Engineer: The target is a PilZ domain-containing protein from Acidobacteriota: MTMQSPANTRRWPRYPVNLPVSILLCDGPKEKHVSGLGIEISEGGMSLYAGIPLQPGDLTEIEFSQPHHARITAVVRNRTGYWFGLEFISRLLS
The starting antibody Fv, numbered sequentially along each chain, is: VH: DVQLQQSGAELVRPGASVKLSCKASGYNFTNYYTHWVKQTPVHGLEWIGAIFPAIDDTAYSQKFKGKATKTADKSSSTAYMELRSLTSEDSAVYYCTITDMRDPHFIYWGQGTLVTVSS VL: DIVMTQSPKSMSMSVGERVTLSCKASENVYNYLSWYQQKPEQSPKLLIYGASNRNTGVPDRFTGSGSATDFTLTLSSVQAEDLADYYCGQTDQFPFTFGAGTKLELK

Here is the predicted structure of the unmutated complex.
């Protein structure tokens, strides 16, 4: 059975979420964490809102604690304003 | 129609606190950043910070950490900003404004609240 | 913090003259640059977003250009109603920052 819309060209099913995340930024030698909101998640990626200075091609690390703690590395694939589409470098098990 | 209605002018004494409000209508309050901007003749427009009510996420300009505290009440679609330990440097017009999550620019502004701190 | 530097600080112009305002960012802000107009006793009004896109209702005599760090706002023919302060602001990243403004006065 399919849970995807017919127009979805992505490799993994996406699930709407309302997931607080922590986004790691490397500002030169310093690391800092910025809060964001995950709005869709799949095995291969996430979309989120955050006020962060990342651009397509940049690497980051996303951390969240619900339903359990997870930390995953991702590459930014798209940006529209504060919205970011991320591709995980390793798979998040669904 | 999007509207941001700010609370009225404040005349306060040094050392006091003031709580400003910004009541939103015409859009989904929880899905936008609400920003506060200070304006003085000397410094022009200064971004104080933002709140994203959906997750109570806040950000502050370093200059205003410890001075300003932002909150939001989702049930009344109202953003608040408290300024504490007021000095004459805090006399200003304070605006609330919003950004769409995908279009980070300030289309809609409140009418501004004048805060005057007098000895 | 990204410093936004506007020039000139002020200018006086006659109706019909071409005006060019400058805004320079201390770091790359890509196209996350907006221009705002503020008339006396009014809230700021968005003119240009994304460096070059006019907001709804903004006359086509207003043109934004530039990218990365160097941006301009051009009025092709200044009108009397253009008396205002003009600010640039970046929204690439928090903290958002504004230039100090340019005051446009008509003779």
């Amino acid at each position: 059975m399919t849970m995807q819309s017919p127009a979805n060209t992505r490799r993994w099913p996406r699930y709407p979420v309302n997931l607080p995340v922590s986004i790691l930024l490397c500002d030169g030698p310093k690391e800092k964490h910025v809060s964001g909101l995950g709005i869709e998640i799949s095995e291969g990626g996430m979309s989120l809102y955050a006020g962060i200075p990342l651009q397509p091609g940049d690497l980051t690390e996303i951390e969240f604690s619900q339903p359990h703690h997870a930390r995953i590395t991702a590459v930014v694939r798209n940006r529209t304003g504060y919205w970011f589409g991320l591709e995980f470098i390793s798979r998040l098990l669904s | 129609d999007v509207q941001l209605q700010q609370s009225g002018a404040e005349l306060v004494r040094p050392g006091a606190s003031v709580k400003l409000s910004c009541k939103a209508s015409g859009y989904n309050f929880t899905n936008y950043y609400t920003h506060w901007v200070k304006q003085t003749p000397v410094h022009g427009l200064e971004w104080i910070g933002a709140i994203f009510p959906a997750i109570d996420d806040t950000a502050y300009s370093q200059k205003f950490k410890g001075k300003a505290t932002k909150t939001a009440d989702k049930s009344s679609s109202t953003a608040y900003m408290e300024l504490r330990s007021l000095t004459s440097e805090d006399s200003a017009v304070y605006y609330c404004t919003i950004t769409d999550m995908r279009d980070p620019h300030f289309i809609y502004w409140g009418q501004g609240t004048l805060v005057t701190v007098s000895s | 913090d990204i410093v936004m530097t506007q020039s000139p600080k002020s200018m006086s112009m006659s109706v019909g003259e071409r005006v060019t305002l400058s805004c320079k960012a201390s770091e790359n802000v890509y196209n996350y640059l907006s221009w705002y107009q503020q008339k006396p006793e009014q809230s700021p009004k968005l003119l240009i977003y994304g460096a070059s896109n006019r907001n709804t209702g903004v006359p086509d005599r207003f043109t934004g250009s530039g990218s990365a760090t160097d941006f301009t706002l051009t009025l092709s023919s200044v009108q009397a109603e253009d008396l205002a302060d003009y600010y640039c602001g970046q929204t690439d990243q928090f903290p958002f920052t504004f230039g100090a403004g340019t005051k446009l006065e008509l003779k």

Analyst: All structures and binding outcomes here are computed predictions, and none has been measured.

Engineer: Light F94, in CDR-L3, rests against target G51. Estimate whether F94L improves, impairs or maintains binding.

Analyst: It likely impairs binding severely, and no reliable pose emerges. Glycine leaves the backbone exposed, and a flat ring may cover it better than branched leucine does.

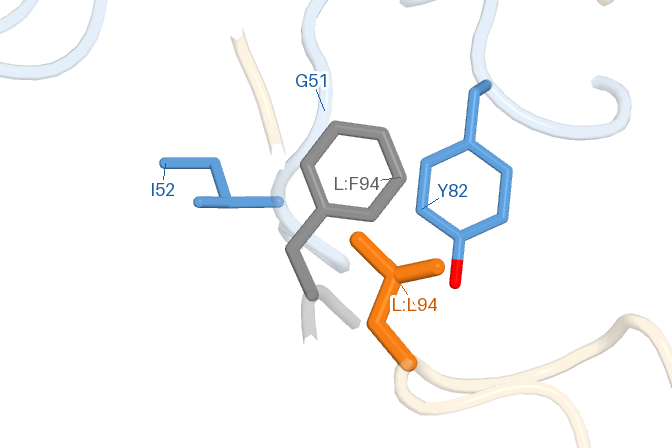
Light F94L near target G51, I52 and Y82, with the old side chain gray, the new one orange and target residues blue. Each close-up shows one of several predicted models, with close polar atoms joined by dashes; the text counts only contacts that most of the models share.

Engineer: In CDR-H3, heavy M101 lies against target Y49 and makes a backbone hydrogen bond with Y82, while heavy R102 leans on target T80 and W83. With M101W and R102L, would binding get stronger?

Analyst: No, it is predicted to weaken, with the pose uncertain. Rigid tryptophan may not fit where methionine does, or leucine may lack arginine's reach. Their effects can't be separated.

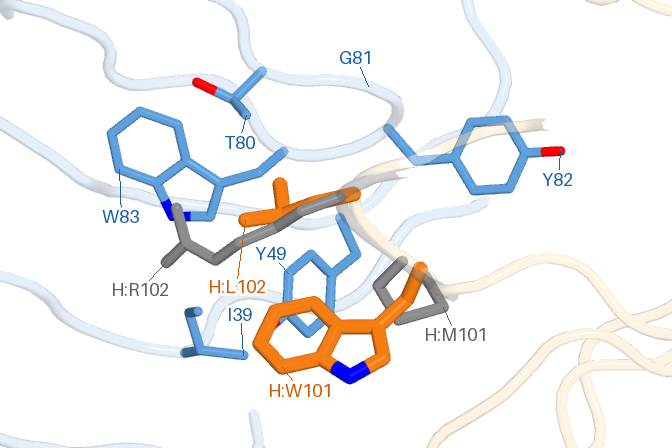
Heavy M101W and R102L, laid onto the parent's pose, near target Y49, T80, Y82 and W83.

Engineer: Light T91, in CDR-L3, only grazes target R79 and Y82. What's the binding outcome of T91R?

Analyst: A large predicted reduction, without a dependable pose. A long, positive side chain may crowd the interface and repel target R79.

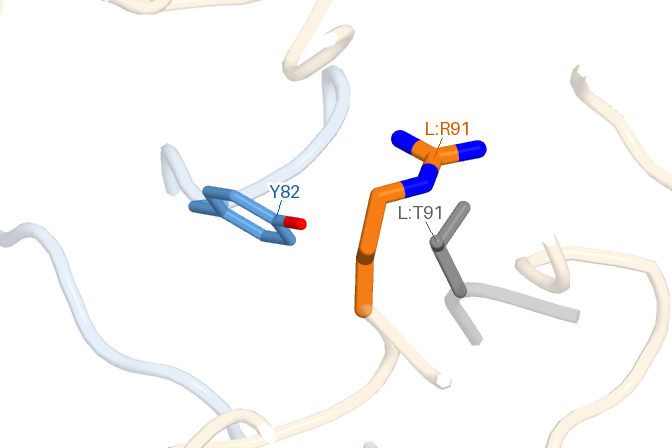
Light T91R beside target Y82.

Engineer: Heavy M101 meets target Y49 and Y82, and light Y32, in CDR-L1, contacts target R79 and G81, hydrogen-bonding to R79. Estimate the effect of heavy M101V with light Y32N.

Analyst: They likely impair binding, and the placement becomes uncertain. Both shorten a contacting side chain, so either could leave a gap.

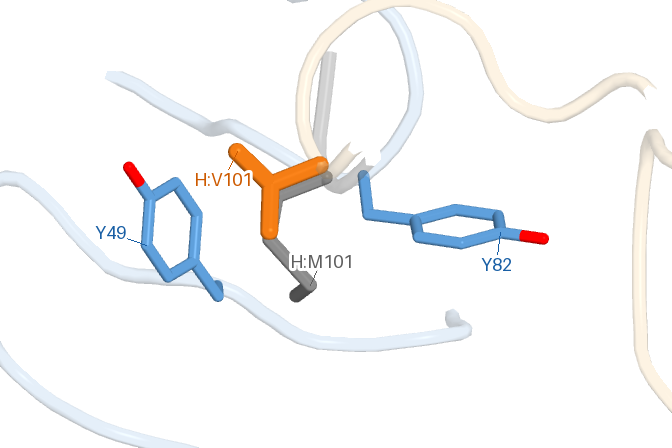
Heavy M101V, laid onto the parent's pose, near target Y49 and Y82.

Engineer: Heavy I55, in CDR-H2, sits on target G36 and L37. If the binder carried I55V, would it bind more strongly?

Analyst: Yes, it is predicted to. Valine keeps those contacts and adds target P20 and S35. Heavy Y33 now presses on target G51 and heavy D57 hydrogen-bonds to the target S35 backbone, though heavy R102 loses target T80. Removing one carbon may let the loop settle closer to the strand. I55V joins the parent sequence.

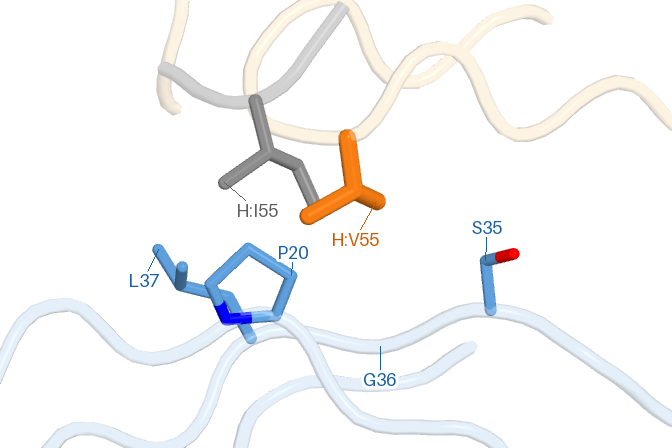
Heavy I55V with target P20, S35, G36 and L37.

Engineer: Heavy Y33, in CDR-H1, touches target G51 and hydrogen-bonds to its backbone. Light V29, in CDR-L1, has no consistent target contact. What's the outcome of heavy Y33F with light V29I?

Analyst: A large predicted reduction, with no trustworthy pose. Phenylalanine lacks the hydroxyl for that bond, and isoleucine might disturb its own loop, but this round establishes neither cause.

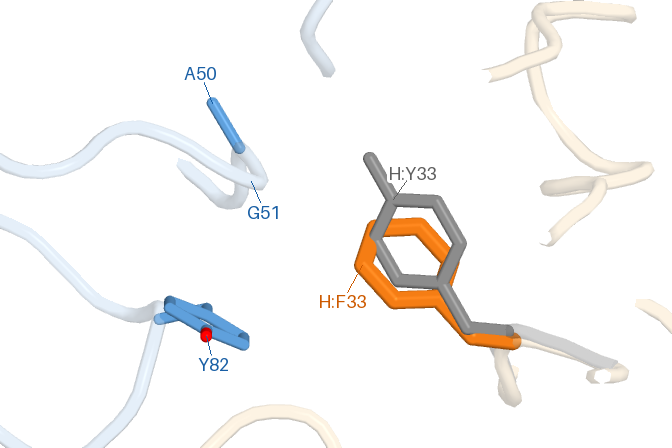
Heavy Y33F, laid onto the parent's pose, near target A50, G51 and Y82.

Engineer: Light D92, in CDR-L3, forms a salt bridge with target R79 and backbone hydrogen bonds to R79 and Y82. Estimate whether D92N helps, harms or maintains binding.

Analyst: It likely harms binding greatly. Only the backbone bond to target R79 remains. In this parent sequence, neutral asparagine apparently finds nothing to replace the lost bonds.

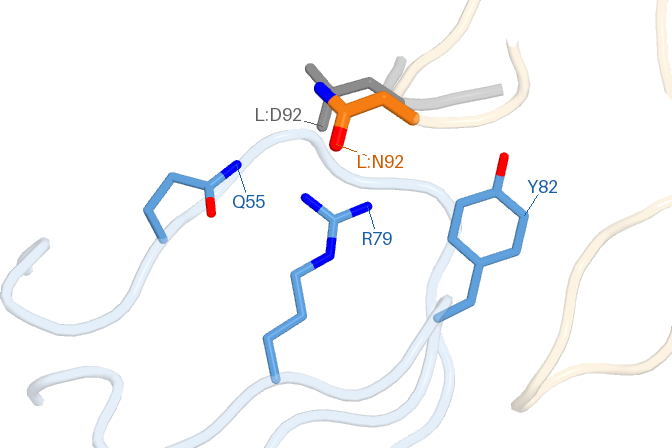
Light D92N with target Q55, R79 and Y82.

Engineer: Light Y32 lies against target R79 and G81, hydrogen-bonding to R79 and the G81 backbone. Would Y32I strengthen binding?

Analyst: No, predicted binding weakens sharply and the pose is unresolved. Isoleucine has neither the ring nor the hydroxyl. Asparagine also appeared here in a weaker design, consistent with a need for tyrosine's shape and reach.

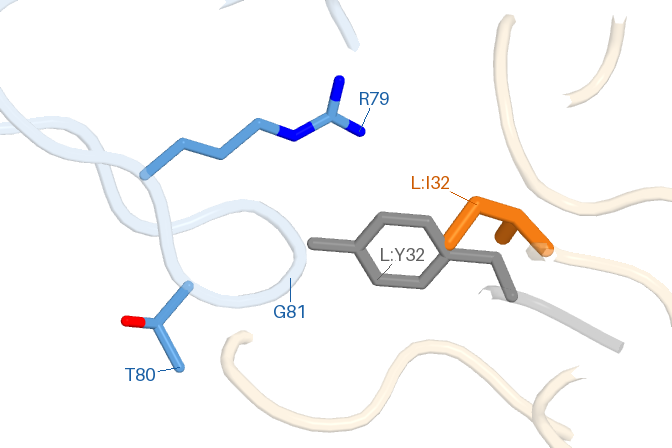
Light Y32I near target R79, T80 and G81.

Engineer: Heavy F52, in CDR-H2, covers target L37 and Y49, and light F94 covers target G51. What's the outcome of heavy F52A with light F94V?

Analyst: A large predicted reduction, with no reliable placement. Removing both rings probably strips away hydrophobic packing. The result echoes light F94L, though either change could be responsible.

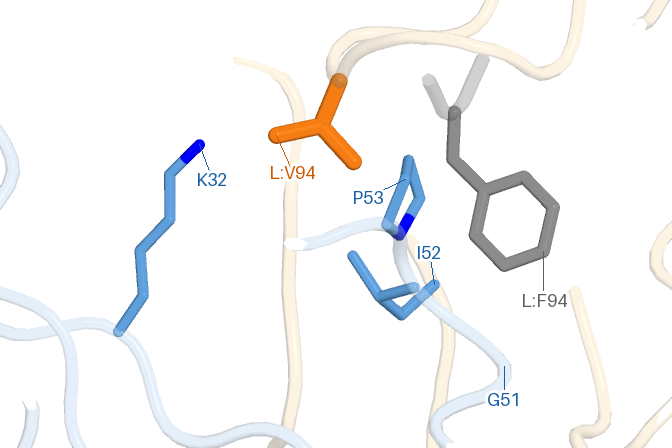
Light F94V near target K32, G51, I52 and P53.

Engineer: Heavy M101 still contacts target Y49 and Y82, and light D92 still pairs with target R79 and bonds to Y82. Estimate the effect of heavy M101G with light D92F.

Analyst: They likely impair binding severely, leaving the pose in doubt. Glycine removes a packing side chain and may loosen CDR-H3, while phenylalanine puts a bulky nonpolar group in a polar site. Either could matter.

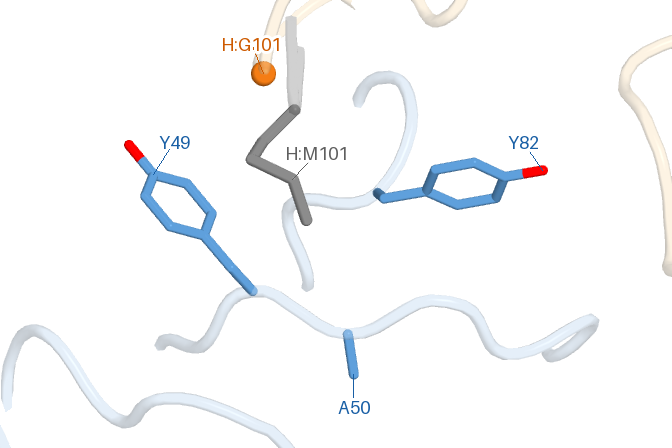
Heavy M101G, laid onto the parent's pose, near target Y49, A50 and Y82.

Engineer: Heavy N31, in CDR-H1, just brushes target L37. With N31I, would binding get stronger?

Analyst: Yes, the prediction is stronger binding. Isoleucine also only skims target L37, so the contacts don't explain the gain, though a nonpolar neighbour may suit leucine. N31I is carried forward.

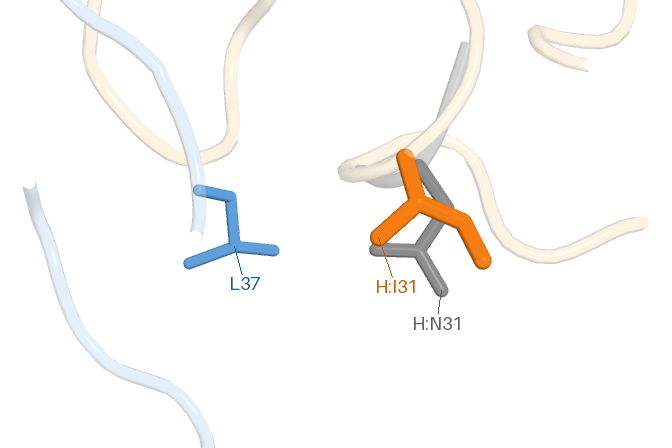
Heavy N31I beside target L37.

Engineer: Heavy P104, in CDR-H3, rests on target G81 and Y82, and light F96, in CDR-L3, also meets Y82. What's the outcome of heavy P104F with light F96V?

Analyst: A predicted reduction. Heavy F104 keeps only target G81, and light V96 has no lasting contact. Heavy M101 and light F94 gain packing against target Y82, and M101 adds a backbone bond with target W83. That apparently doesn't compensate for both changed positions letting go of Y82.

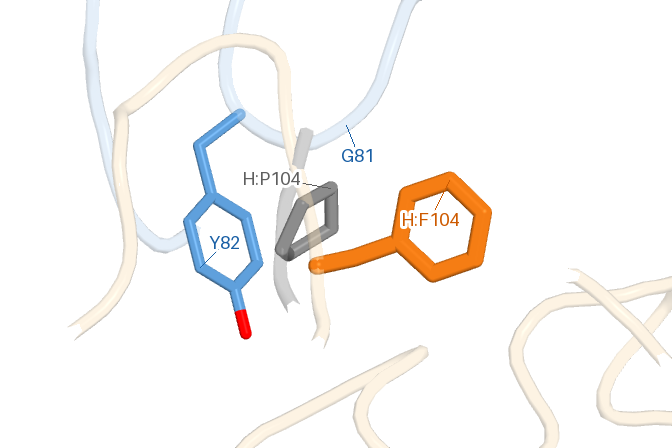
Heavy P104F with target G81 and Y82.

Engineer: Heavy Y33 touches and hydrogen-bonds to target G51, while light D92 has its salt bridge to target R79 and backbone bonds to R79 and Y82. Estimate the effect of heavy Y33F with light D92N.

Analyst: They likely improve binding. Heavy F33 loses the hydrogen bond but contacts both target G51 and Y82. Light N92 keeps both backbone bonds and adds hydrogen bonds to target Q55 and R79, while heavy M101 loses a contact with target A50. Each change appeared earlier in a much weaker design, so context seems decisive. They may permit a better fit together, or depend on heavy I31, which was absent then. Both enter the parent sequence.

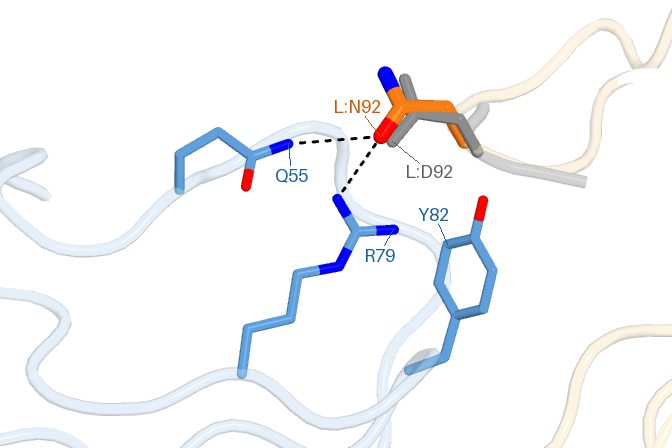
Light D92N with target Q55, R79 and Y82.

Engineer: Light V29 makes no regular contact with the target. Would V29I alone strengthen binding?

Analyst: No, predicted binding stays about the same. Isoleucine doesn't engage the target either, and the extra carbon seems tolerated in this background. The parent sequence keeps valine.

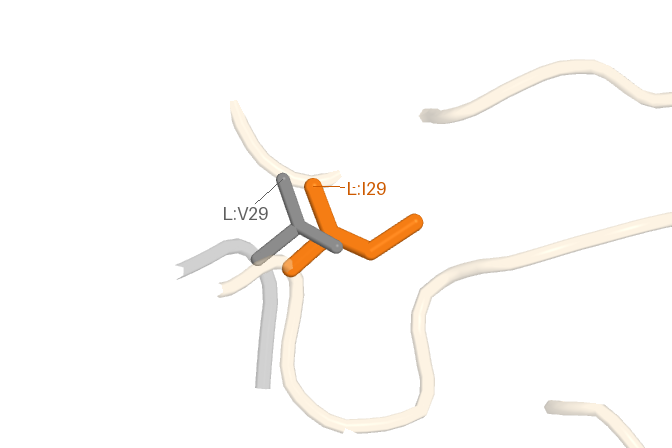
Light V29I, with no target residue close enough to draw.

Engineer: Heavy F52 now spans target G36, L37 and Y49. What's the binding outcome of F52I?

Analyst: A large predicted reduction. Isoleucine holds no stable contact, heavy V55 loses target P20, and heavy D57 loses its bond to target S35. Together with the alanine variant, this suggests that the broad ring helps seat the whole loop, and hydrophobicity alone is insufficient.

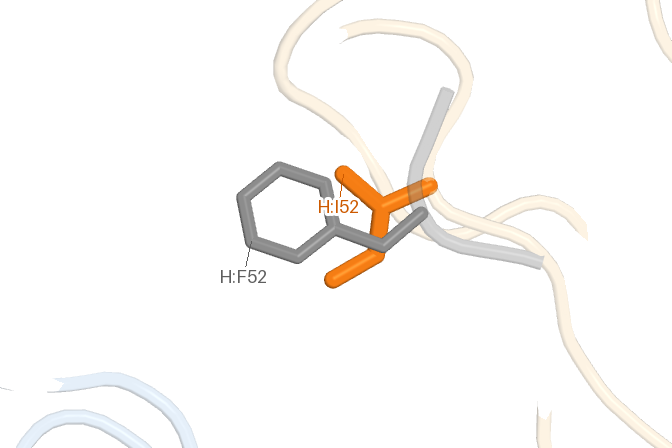
Heavy F52I, with the parent laid onto the new pose and no target residue close enough to draw.

Engineer: Heavy D57, in CDR-H2, sits against target S35 and hydrogen-bonds to its backbone. Estimate whether D57Y improves, impairs or maintains binding.

Analyst: It likely impairs binding severely, and no convincing pose results. Tyrosine is probably too large to replace a short carboxylate bonded to the strand.

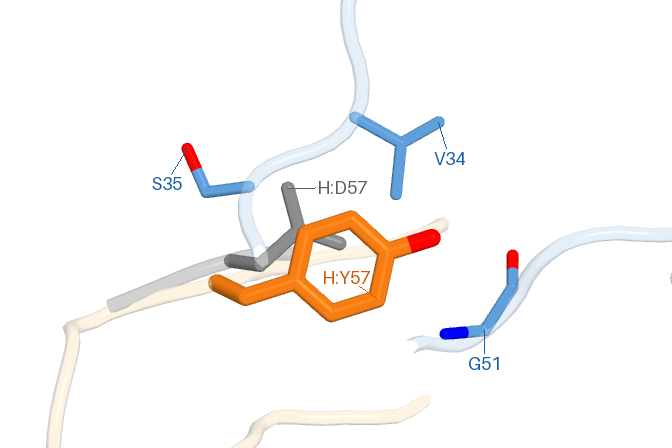
Heavy D57Y, laid onto the parent's pose, near target V34, S35 and G51.

Engineer: Which design comes out best overall?

Analyst: It carries heavy N31I, Y33F and I55V with light D92N. Its modelled interface is confident, and it is predicted to bind far better than the start: VH: DVQLQQSGAELVRPGASVKLSCKASGYNFTIYFTHWVKQTPVHGLEWIGAIFPAVDDTAYSQKFKGKATKTADKSSSTAYMELRSLTSEDSAVYYCTITDMRDPHFIYWGQGTLVTVSS VL: DIVMTQSPKSMSMSVGERVTLSCKASENVYNYLSWYQQKPEQSPKLLIYGASNRNTGVPDRFTGSGSATDFTLTLSSVQAEDLADYYCGQTNQFPFTFGAGTKLELK

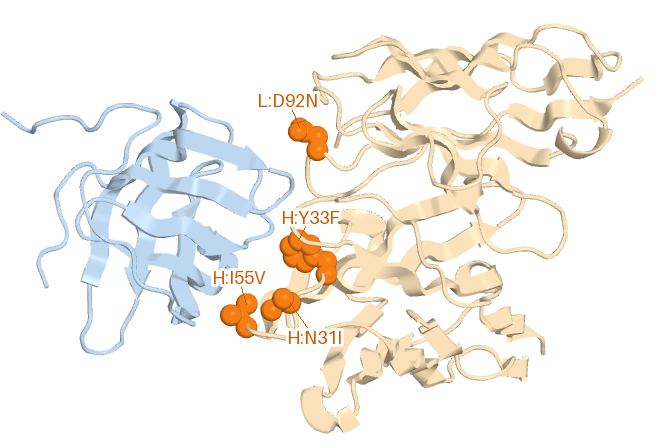
The final complex, with the target pale blue, the binder pale orange and side chains differing from the start as orange spheres.

Engineer: What does this target want from a binder?

Analyst: The predictions favor rings on its flat, exposed patches: heavy F52 over target G36, L37 and Y49, light F94 over target G51, and light Y32 against target R79 and G81. Target Y82 is a hub, packed by heavy F33, heavy P104 and light F96, and held by backbone bonds from heavy M101 and CDR-L3. Heavy M101 and R102 provide flexible reach to target Y49, T80 and W83, although they were only changed in pairs of changes.

Near target S35, compact residues are favored: hydrophobic valine at heavy 55 and hydrogen-bonding aspartate at heavy 57. Peripheral heavy 31 prefers isoleucine to asparagine. Light 92 suits a small polar partner for target Q55 and R79, with asparagine favored only alongside heavy F33 and I31.

The predictions argue against aliphatic replacements at heavy 52, light 32 or light 94, a bulky ring at heavy 57, arginine at light 91, and giving up the packing around target Y82.